The target is an anti-sigma regulatory factor from Eubacteriales.

Target sequence: MNEDRVSLKVPAKPEYILVIRLTTSAVASRAGFGVDEIEDIKVAVAEAGIVIMNQQNGTGAIELDYEVDGEKGIWISICPSEERETDQSYTENEQAELSFYIMESLMDGIEKKEEDGTIRKLKMHKKFGG

Starting nanobody binder, numbered sequentially along the chain: ELQLVESGGGLVQAGGSLTVSCAASGFTSRLKVMGWSRQAPGKERELVAGININGKTLYADTVKGRFTISRDNAKNTLYLQMNSLKPEDTAMYYCARNIGVFSPYDDEDYWGQGTQVTVSG

Predicted structure:
Amino acid sequence: MNEDRVSLKVPAKPEYILVIRLTTSAVASRAGFGVDEIEDIKVAVAEAGIVIMNQQNGTGAIELDYEVDGEKGIWISICPSEERETDQSYTENEQAELSFYIMESLMDGIEKKEEDGTIRKLKMHKKFGG
Amino acid sequence: ELQLVESGGGLVQAGGSLTVSCAASGFTSRLKVMGWSRQAPGKERELVAGININGKTLYADTVKGRFTISRDNAKNTLYLQMNSLKPEDTAMYYCARNIGVFSPYDDEDYWGQGTQVTVSG
């Protein structure tokens, strides 16, 4: 039974999406997902990363947590490392709507915790056998 | 190689209807989300509509109620039915997979060559 947890903290800058994608690929591969499932997970997590990075306007950091359950699959949480007050709001832009549409299409579950138009946490789930 | 070929564009009068289609071949198992975008001369490409493998749709506000996206998974073909066309709908229409991911780190985004829709009047 694999119950490992992996944590990743990166600057909220687009150039770190590659680090997120590679880490996600490695964790999903270690968990036993197939090639097509790994691609789904990588794309969905990248979209989530882009949403949070755009919300943070390229400042601060984001934290990802990977939790693997050998029977139920993988949970991936993404949140800003520090909450920053800004005049900008995440909500209502077309790119964010598209990103959530993609995440929901590729993953088995998506949870969003939101406060005053600011996302505090995104949590995604992919089942084995997908 | 995944290939996307759009067709069905043409000249149509304002208020008219037109259906464009996109035939996909190759690595079609990766077509969980597909859609249409469009680009008018001198403007940035914009999302028109998306549809996933489960049939859930997404539409840009500018086309809601007028355009209908659908897919035939057995034929790997994507359709866009456009009704009540306006001159501002004039654009090159592109079929794409993963319809909104503009990441420099994702080199699997494929776009077709496009089909021109011109709405006169």
């Amino acid at each position: 039974m694999n119950e490992d947890r992996v944590s990743l903290k990166v600057p909220a800058k687009p150039e770190y999406i590659l680090v997120i994608r590679l880490t996600t690929s490695a964790v999903a591969s270690r968990a036993g997902f197939g090639v097509d499932e790994i691609e789904d997970i990588k794309v969905a997590v990248a979209e989530a990363g882009i949403v949070i990075m755009n919300q943070q306007n390229g400042t601060g950091a984001i934290e990802l947590d990977y939790e693997v359950d050998g029977e139920k699959g993988i949970w991936i949480s993404i949140c800003p490392s520090e909450e920053r007050e800004t005049d900008q709001s995440y909500t209502e832009n077309e790119q964010a709507e598209l990103s959530f549409y993609i995440m929901e299409s590729l993953m088995d579950g998506i949870e969003k915790k939101e406060e005053d138009g600011t996302i505090r946490k995104l949590k995604m789930h992919k089942k084995f056998g997908g | 190689e995944l290939q996307l070929v759009e067709s069905g564009g043409g000249l149509v009068q304002a208020g008219g209807s037109l259906t464009v289609s996109c035939a996909a071949s190759g690595f079609t198992s990766r077509l969980k989300v597909m859609g249409w975008s469009r680009q008018a001369p001198g403007k940035e490409r914009e999302l028109v509509a998306g549809i996933n493998i489960n049939g859930k749709t997404l539409y840009a506000d500018t086309v809601k109620g007028r355009f209908t996206i659908s897919r035939d998974n057995a034929k790997n073909t994507l359709y866009l039915q456009m009704n009540s066309l306006k001159p501002e709908d004039t654009a090159m229409y592109y079929c794409a997979r993963n319809i909104g991911v503009f990441s420099p780190y994702d080199d699997e985004d494929y776009w077709g060559q496009g089909t021109q829709v011109t709405v006169s009047g």

All structures and outcomes described here are computed predictions, judged at the binding interface, and none has been measured.

## Round 1: Positions 52 and 56

In the binder's CDR2 loop, two mutations are made together: asparagine 52 to leucine and lysine 56 to phenylalanine. As far as binding the target goes, the pair is predicted to be strongly detrimental.

In the starting design, Asn52 hydrogen-bonds to target Ser105, and both binder residues lie against target Tyr101 and form backbone hydrogen bonds with it. The variant cannot be placed reliably on the target. Leucine has no polar group to offer a serine hydroxyl, which may explain the loss, although Phe56 could share the blame. The starting design remains the running best.

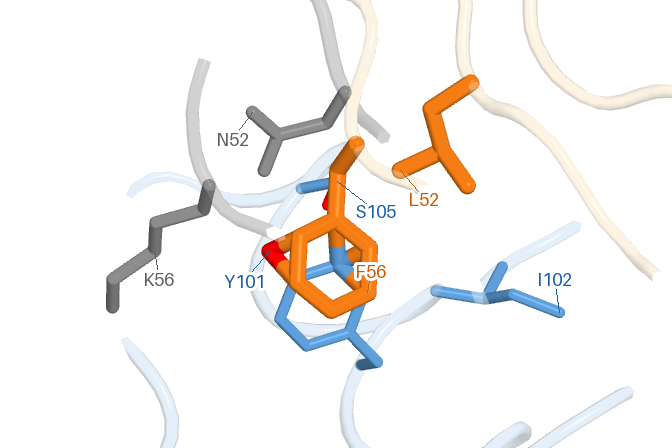
Asparagine 52 to leucine and lysine 56 to phenylalanine, with old side chains in gray, new ones in orange, and target Tyr101, Ile102 and Ser105 in blue. Throughout, dashed lines are the polar contacts of just the one model drawn; a bond that most other predictions lack is treated as absent in the text.

## Round 2: Positions 33 and 99

The mutations are valine 33 to asparagine in CDR1 and isoleucine 99 to histidine in CDR3. Together they greatly weaken predicted binding.

Binder Val33 originally rests against target Ser105, and binder Ile99 against target Leu98. Both mutations put polar groups where hydrocarbon met the target, plausibly spoiling the packing, but no dependable complex emerges to confirm this. Neither is kept.

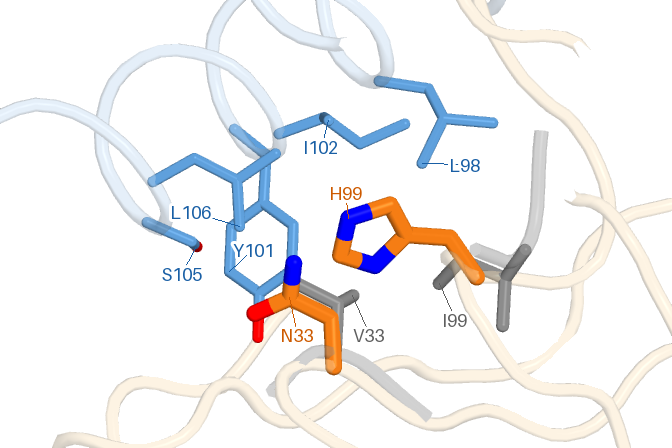
Valine 33 to asparagine and isoleucine 99 to histidine, overlaid on the earlier pose beside target Leu98, Tyr101, Ile102, Ser105 and Leu106.

## Round 3: Position 100

The mutation is glycine 100 to serine, in CDR3. For the binder in complex with the target, this is modelled as an affinity-neutral change.

Gly100 only grazes target Gln95, Leu98 and Ile102, whereas serine forms a hydrogen bond with target Glu47. Polar groups must give up bonds to water in order to pair, which may be why the new bond brings no clear gain. Glycine stays.

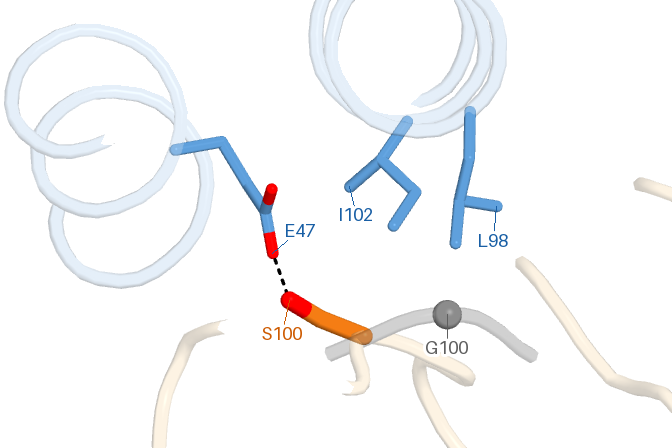
Glycine 100 to serine, with target Glu47, Leu98 and Ile102.

## Round 4: Positions 33 and 108

Valine 33 to serine is combined with glutamate 108 to tyrosine in CDR3. The predicted binding outlook is strongly negative.

Binder Glu108 has no persistent contact with the target, so suspicion falls on position 33, where serine offers less nonpolar surface to target Ser105 than valine does. This remains an inference, since the mutations come together and the variant's position is uncertain. Both are dropped.

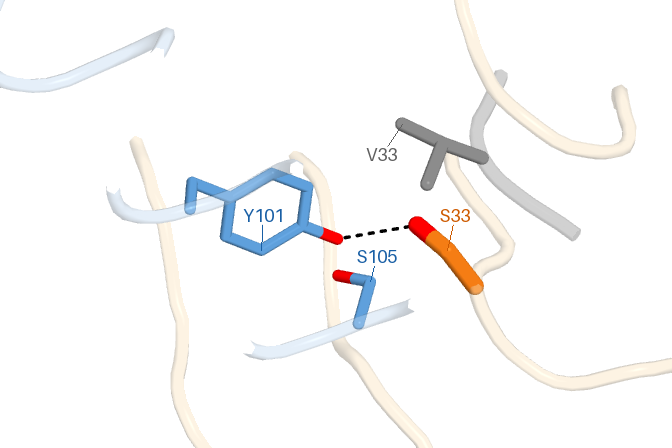
Valine 33 to serine, with target Tyr101 and Ser105.

## Round 5: Positions 32 and 99

This round pairs lysine 32 to valine in CDR1 with isoleucine 99 to valine. If tested, the variant is expected to come out level with the running best.

Binder Lys32 forms a salt bridge with target Asp40 but also sits near the positive target Lys126. Valine removes both attraction and repulsion, keeps contact with target Leu106 and adds Ser105. The shorter binder Val99 only brushes target Leu98. Gains and losses may roughly cancel, and the running best is unchanged.

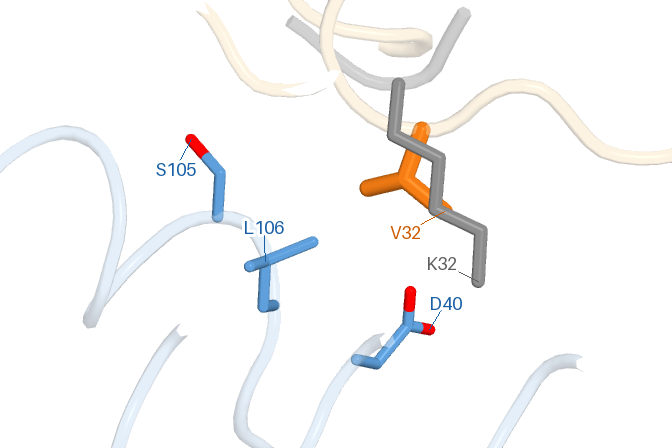
Lysine 32 to valine, with target Asp40, Ser105 and Leu106.

## Round 6: Positions 58 and 106

The mutations are leucine 58 to asparagine in CDR2 and aspartate 106 to glutamate in CDR3. Where binding is concerned, the combination is computed to be detrimental.

Leu58 covers target Leu98 and Tyr101, while Asp106 makes only marginal contact with target Arg21. The new contacts cannot be read with confidence, but an amide on a hydrophobic patch seems a likelier cause than a slightly longer acid. Neither mutation goes forward.

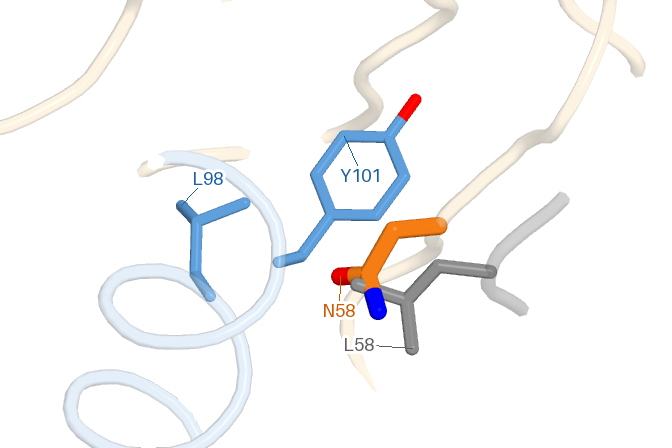
Leucine 58 to asparagine, with target Leu98 and Tyr101.

## Round 7: Position 52

Asparagine 52 to tyrosine is made alone. It is predicted to weaken binding severely.

The small amide of Asn52 fits against target Tyr101 and Ser105, and with tyrosine there is no convincing bound arrangement. Tyrosine can hydrogen-bond too, but its hydroxyl lies beyond a bulky ring, probably too far out to preserve the bond to the serine. Asparagine is retained.

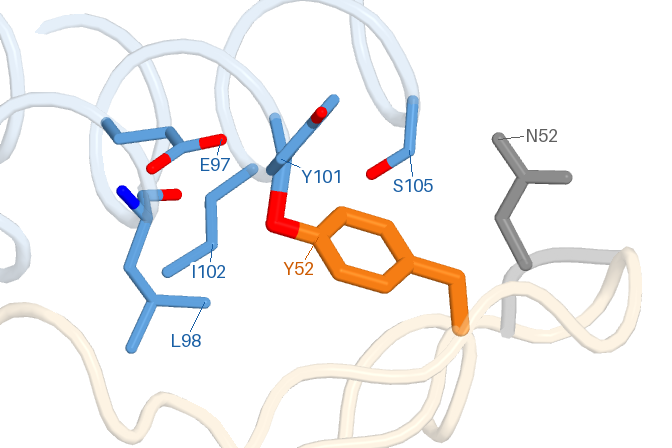
Asparagine 52 to tyrosine, with target Glu97, Leu98, Tyr101, Ile102 and Ser105.

## Round 8: Position 105

The binder's CDR3 receives tyrosine 105 to aspartate. In the modelled complex, this is an affinity-neutral change.

The ring's contacts with target Pro14 and Glu15 disappear, and aspartate scarcely reaches target Leu18. Elsewhere, binder Leu58 gains contact with target Glu97, while binder Asp106 approaches the like-charged target Glu39. Losing so large a side chain at no clear cost suggests that it contributes little. The running best stands.

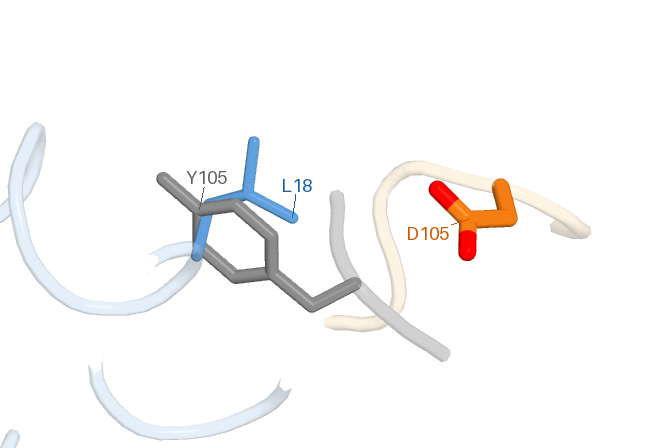
Tyrosine 105 to aspartate near target Leu18, with the old binder overlaid on the new pose.

## Round 9: Positions 52 and 105

Asparagine 52 to alanine accompanies tyrosine 105 to glutamine. The computed outlook for binding is negative.

Ala52 still touches target Tyr101, but the hydrogen bonds to that residue and to target Ser105 are gone. Binder Gln105 settles against target Ile17. Because position 105 tolerates aspartate, the missing bonds at 52 are the more probable cause. The pair is discarded.

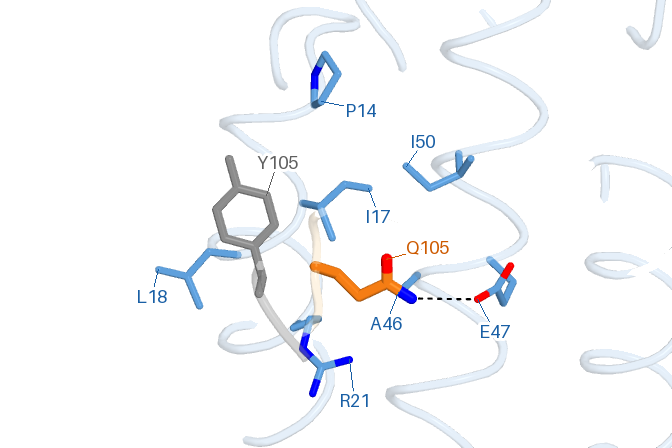
Tyrosine 105 to glutamine, with target residues including Pro14, Ile17, Leu18 and Arg21.

## Round 10: Positions 52 and 105

The mutations are now asparagine 52 to lysine and tyrosine 105 to proline. In a binding test, this variant is expected to finish far behind the running best.

No trustworthy placement is found. Lysine is long and charged, and probably cannot reproduce the close fit of asparagine against target Tyr101 and Ser105. Proline removes the ring that met target Pro14 and Glu15 and may also distort CDR3. Neither is adopted.

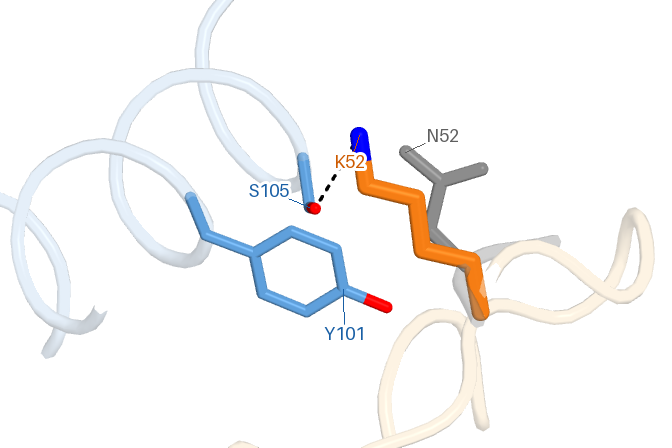
Asparagine 52 to lysine, with target Tyr101 and Ser105.

## Round 11: Position 58

The single mutation is leucine 58 to valine. As far as predicted binding goes, it is neutral.

Valine keeps the contact with target Tyr101 but loses that with target Leu98. Read alongside round 6, this suggests that nonpolar character matters more here than full reach. The running best keeps leucine.

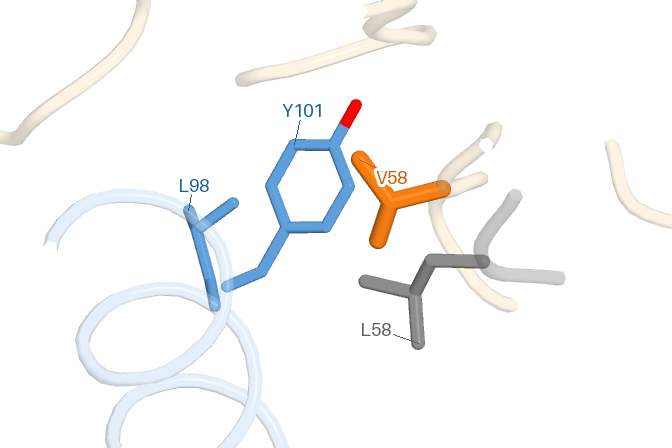
Leucine 58 to valine, with target Leu98 and Tyr101.

## Round 12: Positions 52 and 57

Asparagine 52 to glutamine and threonine 57 to leucine both fall in CDR2. They sharply weaken modelled binding.

Thr57 only skims target Tyr101, and the variant's contacts are unresolved. Glutamine retains the amide of asparagine but carries it one carbon farther out, which may misalign the bond to target Ser105. An effect of Leu57 cannot be excluded, and both are set aside.

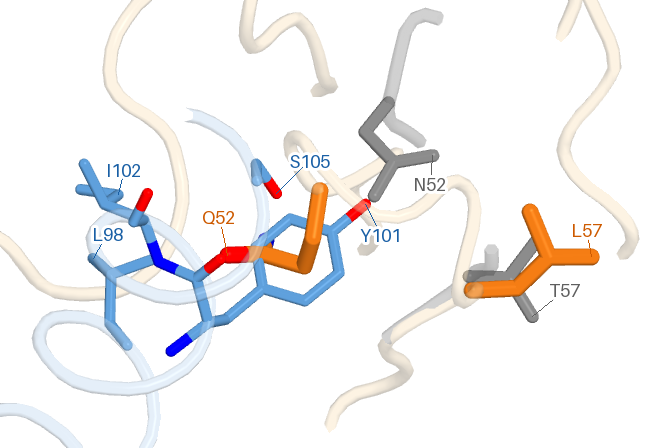
Asparagine 52 to glutamine and threonine 57 to leucine, overlaid on the earlier pose beside target Leu98, Tyr101, Ile102 and Ser105.

## Round 13: Position 33

Valine 33 to tyrosine is made alone. For the complex, this is predicted to be an affinity-reducing change.

Valine sits against the target helix at Ser105. A rigid aromatic ring may need more room than that surface allows, though the variant's pose is too uncertain to show a clash. The mutation is not kept.

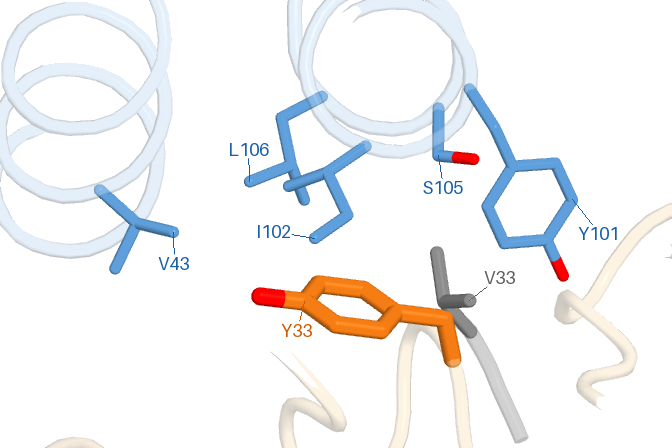
Valine 33 to tyrosine, with target Val43, Tyr101, Ile102, Ser105 and Leu106.

## Round 14: Position 51

The mutation is isoleucine 51 to threonine, in CDR2. Its predicted binding outlook is neutral.

Either residue makes a backbone hydrogen bond to target Tyr101. A main-chain interaction can survive a change of side chain so long as the loop holds its shape, which probably explains the tolerance. Isoleucine remains.

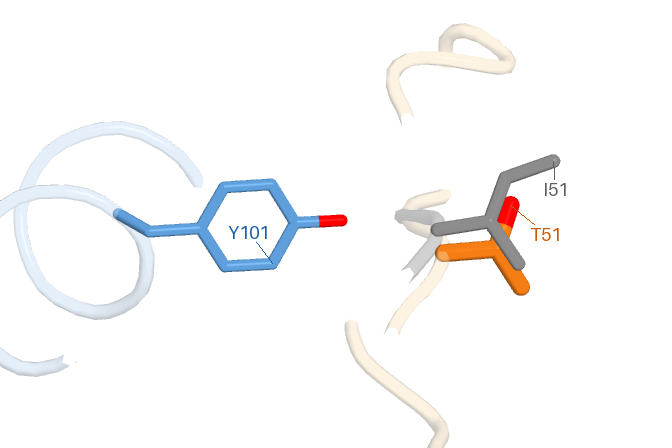
Isoleucine 51 to threonine, with target Tyr101.

## Round 15: Positions 52 and 100

Asparagine 52 to tyrosine is joined by glycine 100 to arginine. If tested, the pair is predicted to trail the running best by a wide margin.

Arginine might in principle reach target Glu47, as serine does from this position, but no reliable complex supports that idea. Tyr52 alone causes a large loss in round 7, and arginine evidently does not rescue it. The starting design is still the running best.

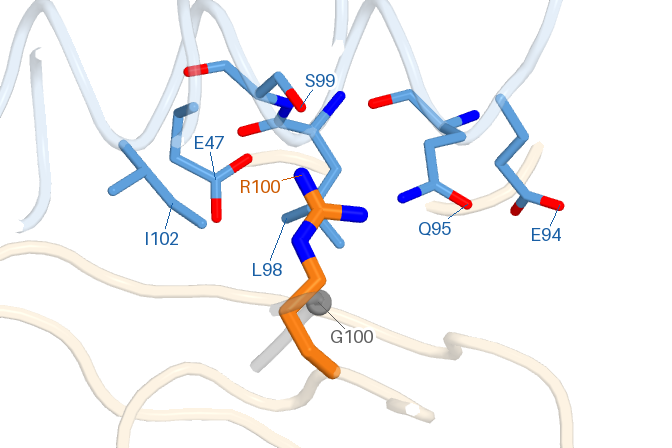
Glycine 100 to arginine, overlaid on the earlier pose near target Glu47, Glu94, Gln95, Leu98 and Ile102.

## Round 16: Position 33

The mutation is valine 33 to leucine. For binding the target, it is predicted to be strongly beneficial.

Where valine meets only target Ser105, leucine also reaches Tyr101 and Ile102, a helical turn away. It appears to supply the needed nonpolar reach without the bulk of an aromatic ring.

The surrounding interface shifts as well. Binder Gly50 gains a backbone hydrogen bond to target Tyr101, and binder Arg97 gains a salt bridge and a hydrogen bond with target Asp36. Binder Lys32 releases target Asp40 and Leu106, and binder Ile99 releases target Leu98. This variant becomes the running best.

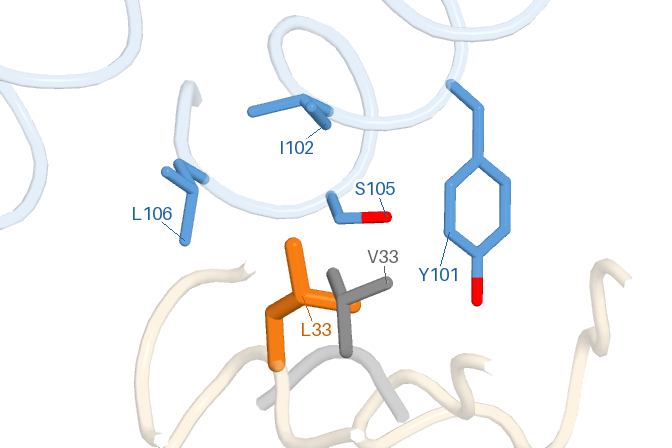
Valine 33 to leucine, with target Tyr101, Ile102, Ser105 and Leu106.

## Round 17: Positions 32 and 33

The new running best receives lysine 32 to tyrosine and leucine 33 to tryptophan. The pair greatly weakens computed binding.

Beforehand, Lys32 hydrogen-bonds to the backbone of target Gly130, and Leu33 nestles among target Tyr101, Ile102 and Ser105. Afterward, the binder has no well-defined seat. Crowding by tryptophan would agree with the result for tyrosine at 33, but the change at 32 may also contribute. Lys32 and Leu33 stay.

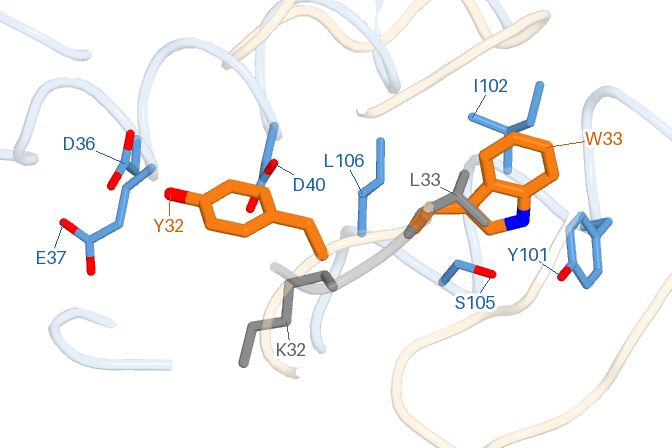
Lysine 32 to tyrosine and leucine 33 to tryptophan, overlaid on the earlier pose near target Asp36, Asp40, Tyr101, Ile102 and Ser105.

## Round 18: Positions 58 and 110

Leucine 58 to isoleucine is combined with tyrosine 110 to lysine in CDR3. For the binder in complex with the target, this is modelled as an affinity-enhancing change.

Ile58 contacts target Leu98 and Tyr101 just as leucine does, and neither residue at 110 engages the target steadily. Binder Ile99 regains target Leu98, while binder Asn98 loses its hydrogen bond to target Asp40 and its contact with target Leu106. These contacts do not clearly explain the gain, and neither mutation can be credited alone. Both are carried forward.

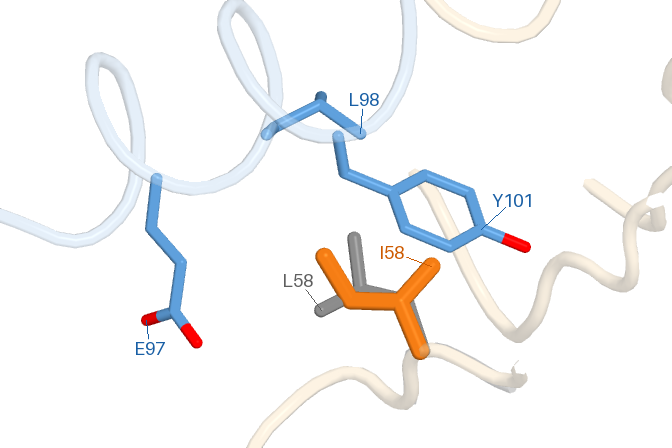
Leucine 58 to isoleucine, with target Glu97, Leu98 and Tyr101.

## The resulting design

The best design overall carries valine 33 to leucine, leucine 58 to isoleucine and tyrosine 110 to lysine. Its predicted binding is far better than that of the starting design, and its interface is modelled with moderate confidence.

Final sequence: ELQLVESGGGLVQAGGSLTVSCAASGFTSRLKLMGWSRQAPGKERELVAGININGKTIYADTVKGRFTISRDNAKNTLYLQMNSLKPEDTAMYYCARNIGVFSPYDDEDKWGQGTQVTVSG

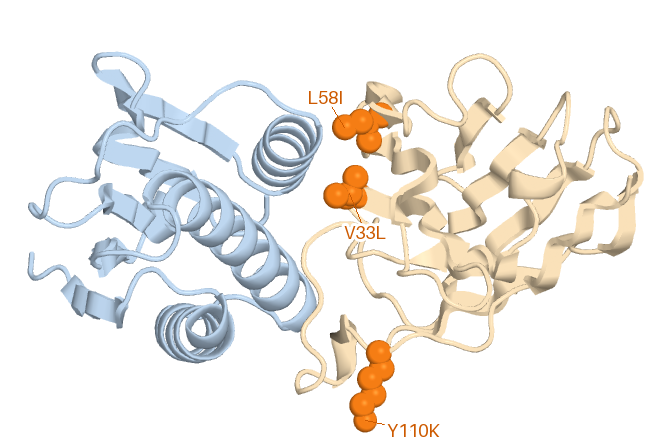
The final complex, with the target in pale blue, the binder in pale orange and the side chains that differ from the start as orange spheres.

## What the target wants from a binder

The predictions favor a binder that grips the target helix bearing Leu98, Tyr101, Ile102, Ser105 and Leu106 with medium-sized aliphatic side chains: leucine at binder position 33 above all, supported by isoleucines at 58 and 99. They also favor asparagine at 52, bonded to target Ser105, within a CDR2 whose backbone holds target Tyr101. Around this core, the final model has salt bridges from binder Arg97 to target Asp36 and Asp40, binder Lys56 to target Glu104, and binder Asp106 and Asp109 to target Arg21, although no round isolates their value.

Binder positions 51, 100 and 105 each tolerate the one substitution tried alone there. The predictions argue against aromatic residues at 33 and, less firmly because the evidence comes from paired mutations, polar residues at 33, 58 and 99. Most consistently, they disfavor replacing Asn52, since every variant that lacks it falls behind.